# Fitting a nanobody to a Kordiimonas peptide chaperone

A glutamate, charged among leucine, isoleucine and tyrosine neighbours, marks the helical part of the site on this target, the HPr-rel-A system PqqD family peptide chaperone from Kordiimonas. All structures and binding outcomes described here come from computation rather than measurement.

Target sequence: MPQGDKIYNDDRWLWYADQSHFSVEALGDISYVYCRRSGSTHVFNLVSIEMLQYLTIAPRRVSELVEAFPSILGVSREECPRGFVKRIFAELDDAGLLTARAAGGKP

Starting nanobody: QVQLQESGGGLVQAGGSLRLSCAASGNVSSINMMGWYRQAPGKEREFVAAIFRSGGTEYADSVKGRFTISRDNAKNTVYLQMNSLKPEDTAVYYCASNAQQYWGQGTQVTVSS

The two are predicted to dock like this:
């Protein structure tokens, strides 16, 4: 599987979700997310929506998200492999729901 | 549609404690995250704490170790226990749900020195 997007692997970038750009309506274990910028509606499961909402709290490096996410879900690393976390992240970005900005200060 | 109602704000001396409540009503099954934000006069609204449907929690650095978020699913209510309060915690506290999509009206917390 190619790692074609250098910005996802570059810890100089912080990623966040801007709540003003979408709305969420949950129905059971799925959520409808309307993206205001594209006018598209996406259907996400609980795992995807919790990542999206975690990213509304504060900007984060992809590496930080990958390590933290099993704890957010309350599951083990084995139940939430790093590759799976990265795939969910990419899906949210492909949907137009994420924004990147350069890290402003020192680590 | 979700409605959020905060309560529990008030005046308290520094070092004291308060417990805020946020009761949710309406389409409560649609709630994936509940959180608290605050806004002091002349400042931007800032994140305080959140609890996810799966049970994970997050806190702003400025409140870690002093504030605790918890949830009672039977009552559709989220609580913010605020201990060791400081004058800089003075703000209007807002409950929010679903990535800040729904907001309550706010409850004033004033911490006197």
């Amino acid at each position: 599987m190619p790692q074609g997007d250098k910005i996802y692997n570059d810890d100089r970038w912080l990623w966040y979700a801007d709540q003003s750009h979408f709305s969420v309506e949950a129905l059971g274990d799925i959520s409808y997310v309307y993206c205001r910028r594209s006018g598209s509606t996406h259907v996400f499961n609980l795992v995807s929506i919790e990542m999206l909402q975690y990213l509304t709290i504060a900007p984060r490096r992809v590496s930080e998200l990958v390590e933290a996410f099993p704890s957010i879900l309350g599951v083990s690393r084995e139940e939430c492999p790093r590759g799976f976390v990265k795939r969910i992240f990419a899906e949210l970005d492909d949907a137009g729901l994420l924004t990147a900005r350069a890290a402003g200060g020192k680590p | 549609q979700v409605q959020l109602q905060e309560s529990g704000g008030g005046l308290v001396q520094a070092g004291g404690s308060l417990r805020l409540s946020c009761a949710a009503s309406g389409n409560v099954s649609s709630i994936n995250m509940m959180g608290w934000y605050r806004q002091a006069p002349g400042k931007e609204r800032e994140f305080v704490a959140a609890i996810f449907r799966s049970g994970g929690t997050e806190y702003a650095d400025s409140v870690k170790g002093r504030f605790t978020i918890s949830r009672d699913n039977a009552k559709n209510t989220v609580y913010l226990q605020m201990n060791s309060l400081k004058p800089e915690d003075t703000a209007v506290y807002y409950c929010a749900s679903n990535a800040q999509q729904y907001w309550g009206q706010g409850t004033q917390v004033t911490v006197s020195s």

Numbering runs sequentially along each chain, without an antibody scheme. The glutamate is target Glu50, and the binder's CDR2 loop meets it along with target Tyr54, Ile72 and Leu73. CDR1 and CDR3 reach both the helical surface and a target strand running from Ser23 to Ala26. Every substitution is made in the binder, on the running best, which is initially the starting nanobody.

## Mutant 1: p.Ala99Asp

With p.Ala99Asp in CDR3, predicted affinity is lower, so alanine stays. Ala99 rests against target Phe22, Gln53 and Thr56, whereas aspartate only grazes target Gln19. A carboxylate is costly to strip of water, which probably makes it a poor match for this partly nonpolar patch.

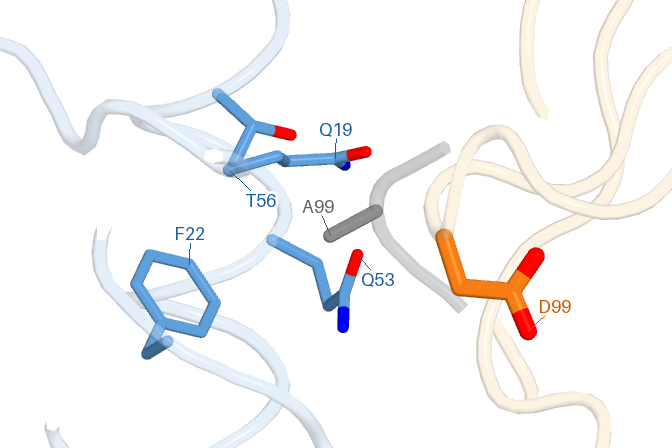
The p.Ala99Asp substitution, with the old side chain gray, the new one orange, and target Gln19, Phe22, Gln53 and Thr56 blue. The close-ups each come from a single predicted structure, whose polar contacts are dashed; a bond that most other predictions lack is treated as absent in the text.

## Mutant 2: p.Val28Thr and p.Ser29His

The CDR1 pair p.Val28Thr and p.Ser29His leaves predicted affinity about the same and is not kept. Neither residue at binder position 28 holds a lasting contact, and histidine loses only Ser29's faint touch on target Ala26. Both positions seem peripheral.

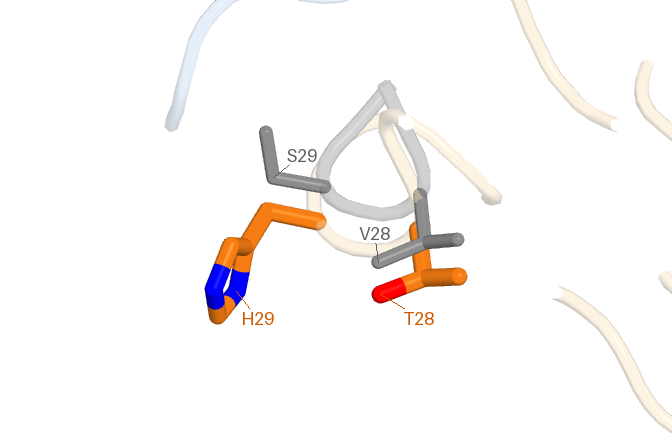
The p.Val28Thr and p.Ser29His substitutions, with no target residue near enough to draw.

## Mutant 3: p.Asn98Ser

The CDR3 mutant p.Asn98Ser is inferior by the score and is dropped. Asn98 brushes target Gln19 and Gln53, while serine brushes only Gln53. Next door, binder Ala99 loses its packing against target Thr56, suggesting that asparagine helps position the loop despite touching little itself.

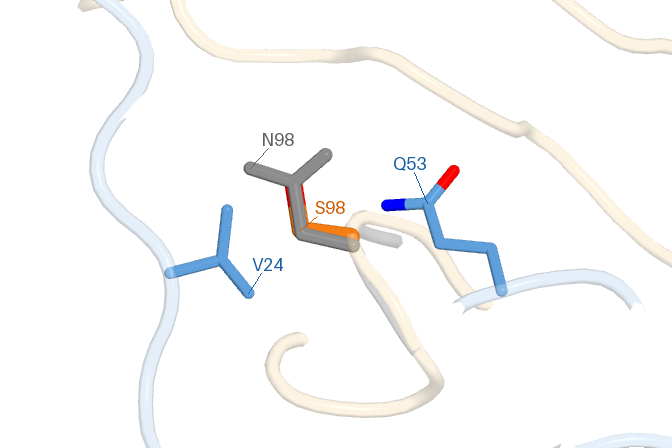
The p.Asn98Ser substitution beside target Val24 and Gln53.

## Mutant 4: p.Glu58Val and p.Ala99Leu

Combining p.Glu58Val in CDR2 with p.Ala99Leu in CDR3 gives a near tie by the score, and the running best stands. Leucine keeps alanine's partners and adds target Val24 and Leu52. Valine retains target Tyr54 but gives up Ile57 and Ile72. A gain may offset a loss, or both changes may matter little.

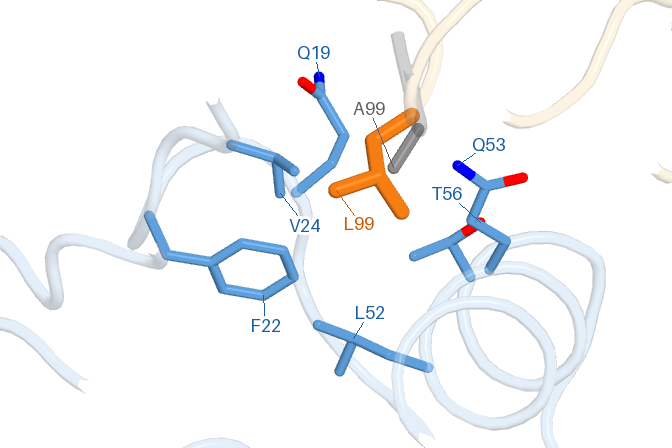
The p.Ala99Leu substitution among target Gln19, Phe22, Val24, Leu52, Gln53 and Thr56.

## Mutant 5: p.Gln100Gly

For p.Gln100Gly in CDR3, predicted affinity is higher, making this the running best. Glutamine skims target Gln19 and Thr56, and glycine skims only Gln19, so the contacts do not explain the gain. Glycine's backbone freedom may let the loop turn with less strain.

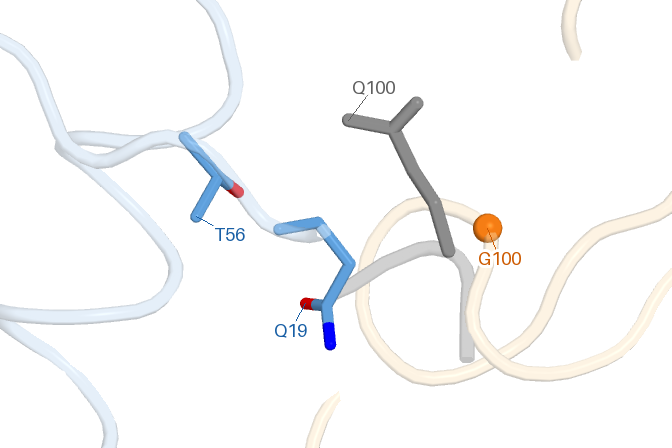
The p.Gln100Gly substitution near target Gln19 and Thr56.

## Mutant 6: p.Glu58Arg and p.Tyr102Phe

Together, p.Glu58Arg in CDR2 and p.Tyr102Phe in CDR3 give much lower predicted affinity, and neither is kept. In the running best, Glu58 lies against target Tyr54 and Ile57 and forms a salt bridge with target Arg60. Arginine keeps only the Tyr54 packing and brings a positive charge close to Arg60. Repulsion is a plausible cause, although phenylalanine also loses Tyr102's light contact with target Glu25, and the effects cannot be separated.

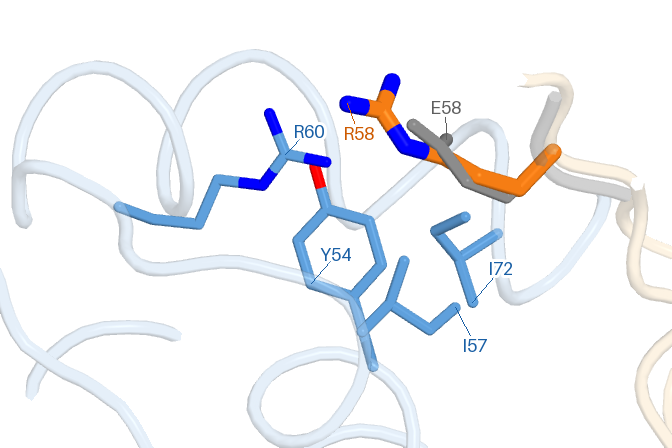
The p.Glu58Arg substitution with target Tyr54, Ile57, Arg60 and Ile72.

## Mutant 7: p.Ser54Tyr

In CDR2, p.Ser54Tyr is inferior by the score, so serine remains. Ser54 hydrogen-bonds to target Glu50 through both backbone and side chain, bonds to the backbone of target Ile72, and touches target Leu73. Tyrosine leans on Glu50 and Leu73 but makes none of those bonds. Binder Asn32 gains a hydrogen bond to target Glu50, apparently too little to compensate.

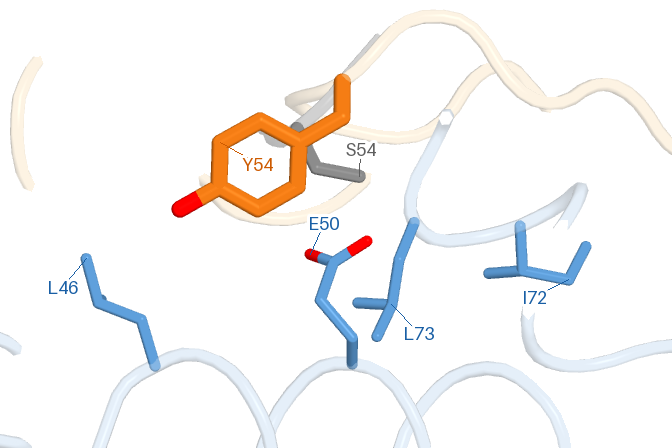
The p.Ser54Tyr substitution beside target Leu46, Glu50, Ile72 and Leu73.

## Mutant 8: p.Phe52Tyr and p.Arg53Lys

The CDR2 pair p.Phe52Tyr and p.Arg53Lys is superior by the score, and both join the running best. Tyrosine keeps target Tyr54 and Ile72 while exchanging Gln53 and Ile57 for Glu50. Lysine still lies against target Leu46, lacks arginine's hydrogen bond to the backbone of target Gly28, and bonds to Glu50 through its own backbone. Binder Glu58 also loses contact with target Ile57. Closer engagement of Glu50 may account for the gain, but neither substitution can be credited alone.

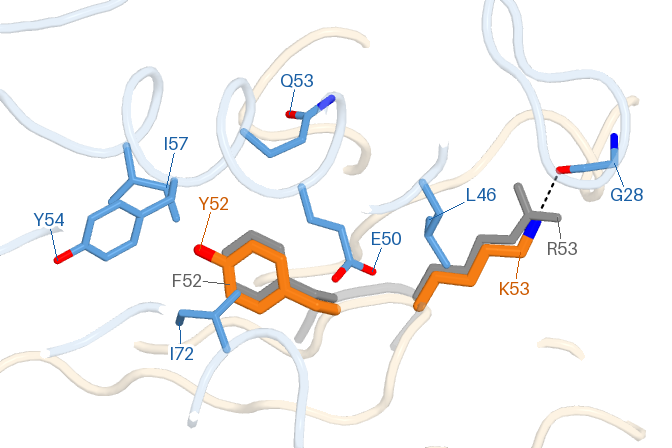
The p.Phe52Tyr and p.Arg53Lys substitutions with target Gly28, Leu46, Glu50, Gln53, Tyr54, Ile57 and Ile72.

## Mutant 9: p.Asn98Leu and p.Gln101Phe

With p.Asn98Leu and p.Gln101Phe in CDR3, predicted affinity is far lower, and the pair is discarded. Leu98 gains a backbone hydrogen bond to target Gln53. Phe101 meets target Phe22, Val24 and Ile49 but forfeits glutamine's hydrogen bond to the Val24 backbone.

The binder also shifts: its Asn32, Tyr52 and Lys53 leave target Ile49, Glu50 and Leu46 respectively, while new contacts form elsewhere on the helices. The added nonpolar packing seems to come at the expense of the overall fit.

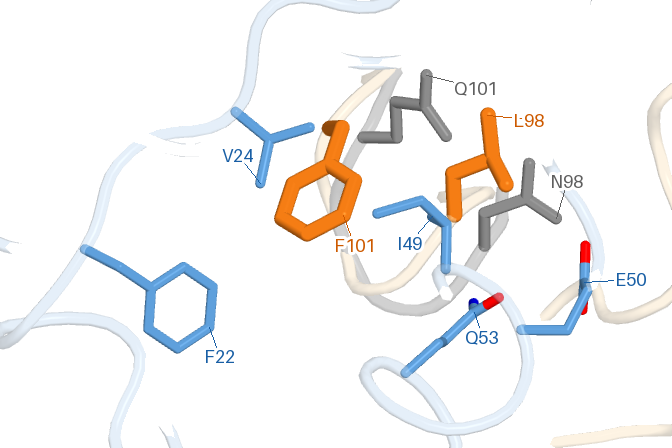
The p.Asn98Leu and p.Gln101Phe substitutions with target Phe22, Val24, Ile49, Glu50 and Gln53, the old binder overlaid on the new pose.

## Mutant 10: p.Ser54Trp

The CDR2 mutant p.Ser54Trp is far inferior by the score and is set aside. Serine supplies hydrogen bonds to target Glu50 and packing against target Leu73. With tryptophan, the binder cannot be placed reliably, so there are no new contacts to interpret. As with tyrosine, a large ring probably cannot fit where the small hydroxyl does.

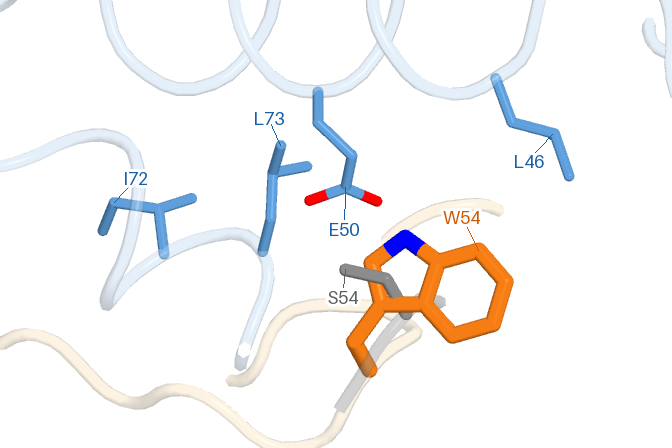
The p.Ser54Trp substitution with target Leu46, Glu50, Ile72 and Leu73.

## Mutant 11: p.Asn32Phe

Introducing p.Asn32Phe in CDR1 makes predicted affinity much higher, and this mutant becomes the running best. Asparagine touches only target Ile49, while phenylalanine spans target Val24, Ser31, Leu46 and Ile49. Its ring probably suits this largely nonpolar surface between strands and helix, covering what a small amide leaves exposed. Nearby, binder Ser30 gains packing and a hydrogen bond with target Glu25, plus a bond to the backbone of target Ala26.

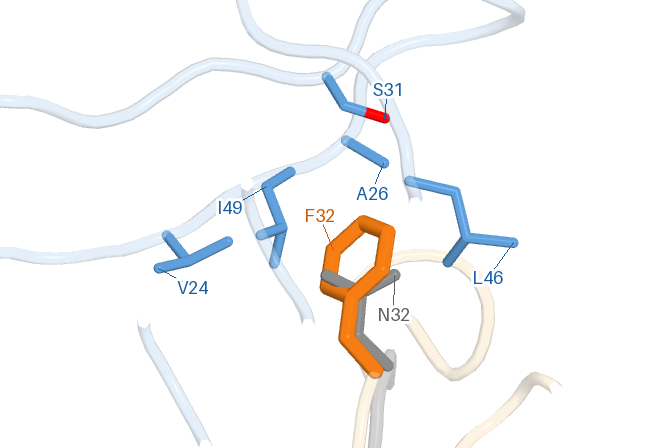
The p.Asn32Phe substitution among target Val24, Ala26, Ser31, Leu46 and Ile49.

## Mutant 12: p.Ser29Met

After p.Ser29Met in CDR1, predicted affinity is essentially unchanged, and serine is retained. Either side chain merely grazes target Ala26. Like the earlier histidine, methionine appears to find little to engage at this edge.

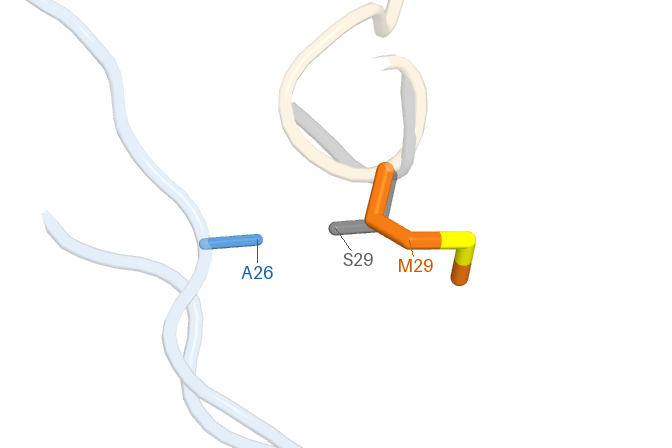
The p.Ser29Met substitution near target Ala26.

## Mutant 13: p.Lys53Arg and p.Ser54Asp

Pairing p.Lys53Arg with p.Ser54Asp in CDR2 is markedly inferior by the score, so the running best holds. Binder Lys53 and Ser54 both hydrogen-bond to target Glu50, but the mutant has no dependable placement. Aspartate would put a negative charge beside that glutamate. It is the likelier culprit, since earlier designs accommodate Arg53, though it is not tested alone.

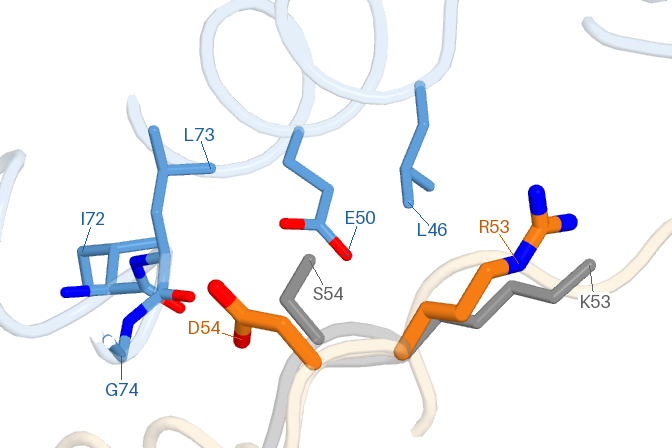
The p.Lys53Arg and p.Ser54Asp mutant overlaid on the earlier pose, with target Leu46, Glu50, Ile72, Leu73 and Gly74.

## Mutant 14: p.Tyr52Pro and p.Gly56Ala

For p.Tyr52Pro with p.Gly56Ala, both in CDR2, predicted affinity is far lower, and neither goes forward. Tyr52 covers target Glu50, Gln53, Tyr54 and Ile72, while Gly56 bonds backbone to backbone with Ile72. The mutant yields no trustworthy arrangement. Proline removes the aromatic surface and restricts the backbone, and alanine may crowd a close approach, so either could be responsible.

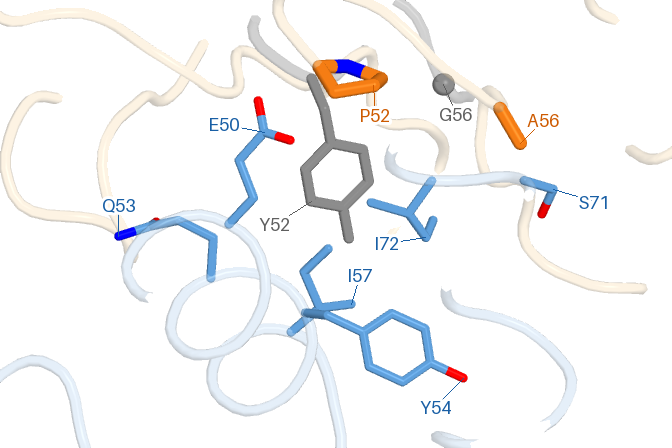
The p.Tyr52Pro and p.Gly56Ala mutant overlaid on the earlier pose, with target Glu50, Gln53, Tyr54, Ile57, Ser71 and Ile72.

## Mutant 15: p.Gln101Asn

The CDR3 substitution p.Gln101Asn is inferior by the score, so glutamine stays. Gln101 lies along target Ser23 and Val24 and hydrogen-bonds to the Val24 backbone and to Glu25. Asparagine, one methylene shorter, contacts target Gln19 instead. Binder Ser30 also loses its hold on target Glu25 and Ala26, although binder Phe32 and Thr57 pick up target Ala26 and Ser71 respectively. The amide apparently needs glutamine's length to reach the strand.

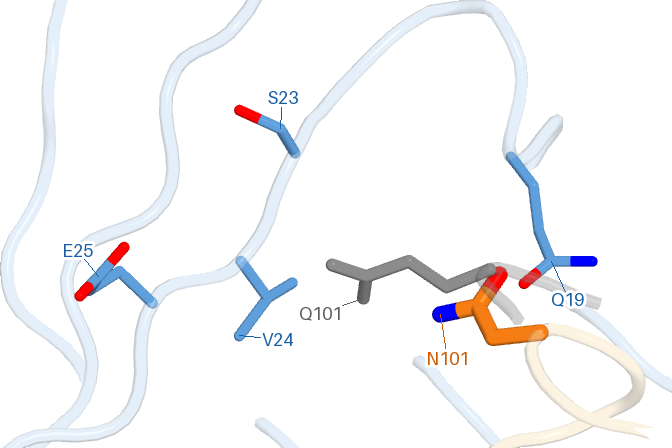
The p.Gln101Asn substitution beside target Gln19, Ser23, Val24 and Glu25.

## Mutant 16: p.Asn98Lys

With p.Asn98Lys in CDR3, predicted affinity is much lower, and the substitution is rejected. Asparagine rests on target Gln53, whereas lysine reaches target Ile49 and bonds to Gln53 through its backbone. The binder moves, its Phe32 gaining target Glu50 and Leu73 and its Ser30 trading target Glu25 and Ala26 for Leu46. The mutant containing Leu98 also shifts, suggesting that this position helps set the binder's orientation.

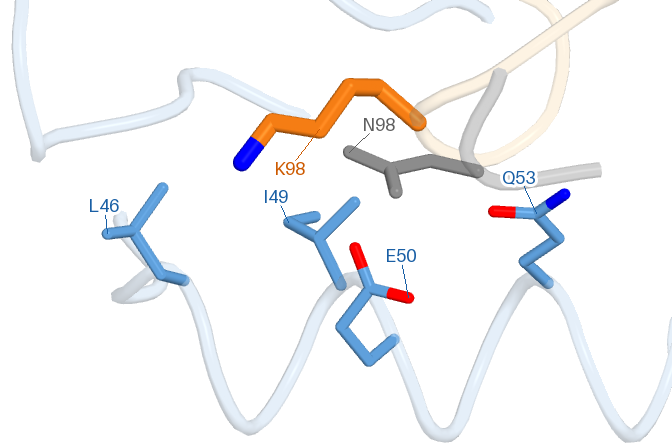
The p.Asn98Lys substitution with target Leu46, Ile49, Glu50 and Gln53, the old binder overlaid on the new pose.

## The final design

The overall best is mutant 11, carrying p.Asn32Phe, p.Phe52Tyr, p.Arg53Lys and p.Gln100Gly. Its predicted affinity is far higher than the starting nanobody's, and its interface is modelled with confidence.

Final sequence: QVQLQESGGGLVQAGGSLRLSCAASGNVSSIFMMGWYRQAPGKEREFVAAIYKSGGTEYADSVKGRFTISRDNAKNTVYLQMNSLKPEDTAVYYCASNAGQYWGQGTQVTVSS

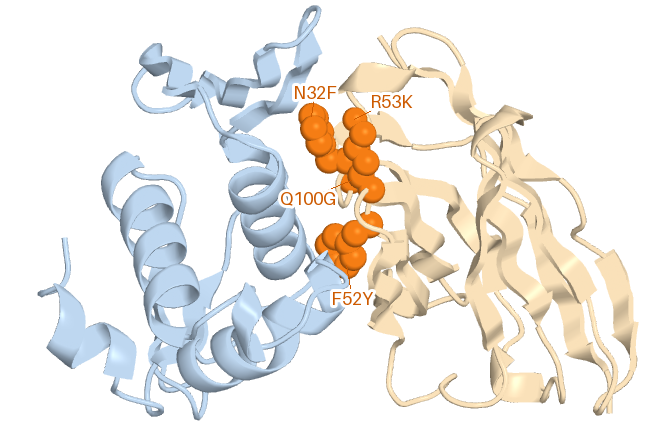
The whole final complex, with the target pale blue, the binder pale orange and side chains that differ from the start as orange spheres.

## What this target wants from a binder

The predictions favor an aromatic ring at binder position 32, covering target Val24, Leu46 and Ile49. Along the neighbouring strand, they favor hydrogen bonds from binder Ser30, Tyr102 and the long amide of Gln101.

Around target Glu50, the preferred binder residues are Tyr52 and Lys53, supported only as a pair, and a small hydrogen-bonding serine at 54. The favored design also keeps Gly56 against the backbone of target Ile72, an acidic Glu58 opposite target Arg60, and nonpolar Met33 and Phe47 against target Ile57. In CDR3, the predictions favor asparagine at 98, a nonpolar residue at 99 and glycine at 100. Binder positions 28 and 29 appear tolerant.

The predictions disfavor large rings at binder position 54, aspartate at 99, replacing Asn98 and shortening Gln101. On the less certain evidence of paired substitutions, they also disfavor like charges beside target Glu50 or Arg60, phenylalanine at binder position 101, and proline at 52 combined with alanine at 56.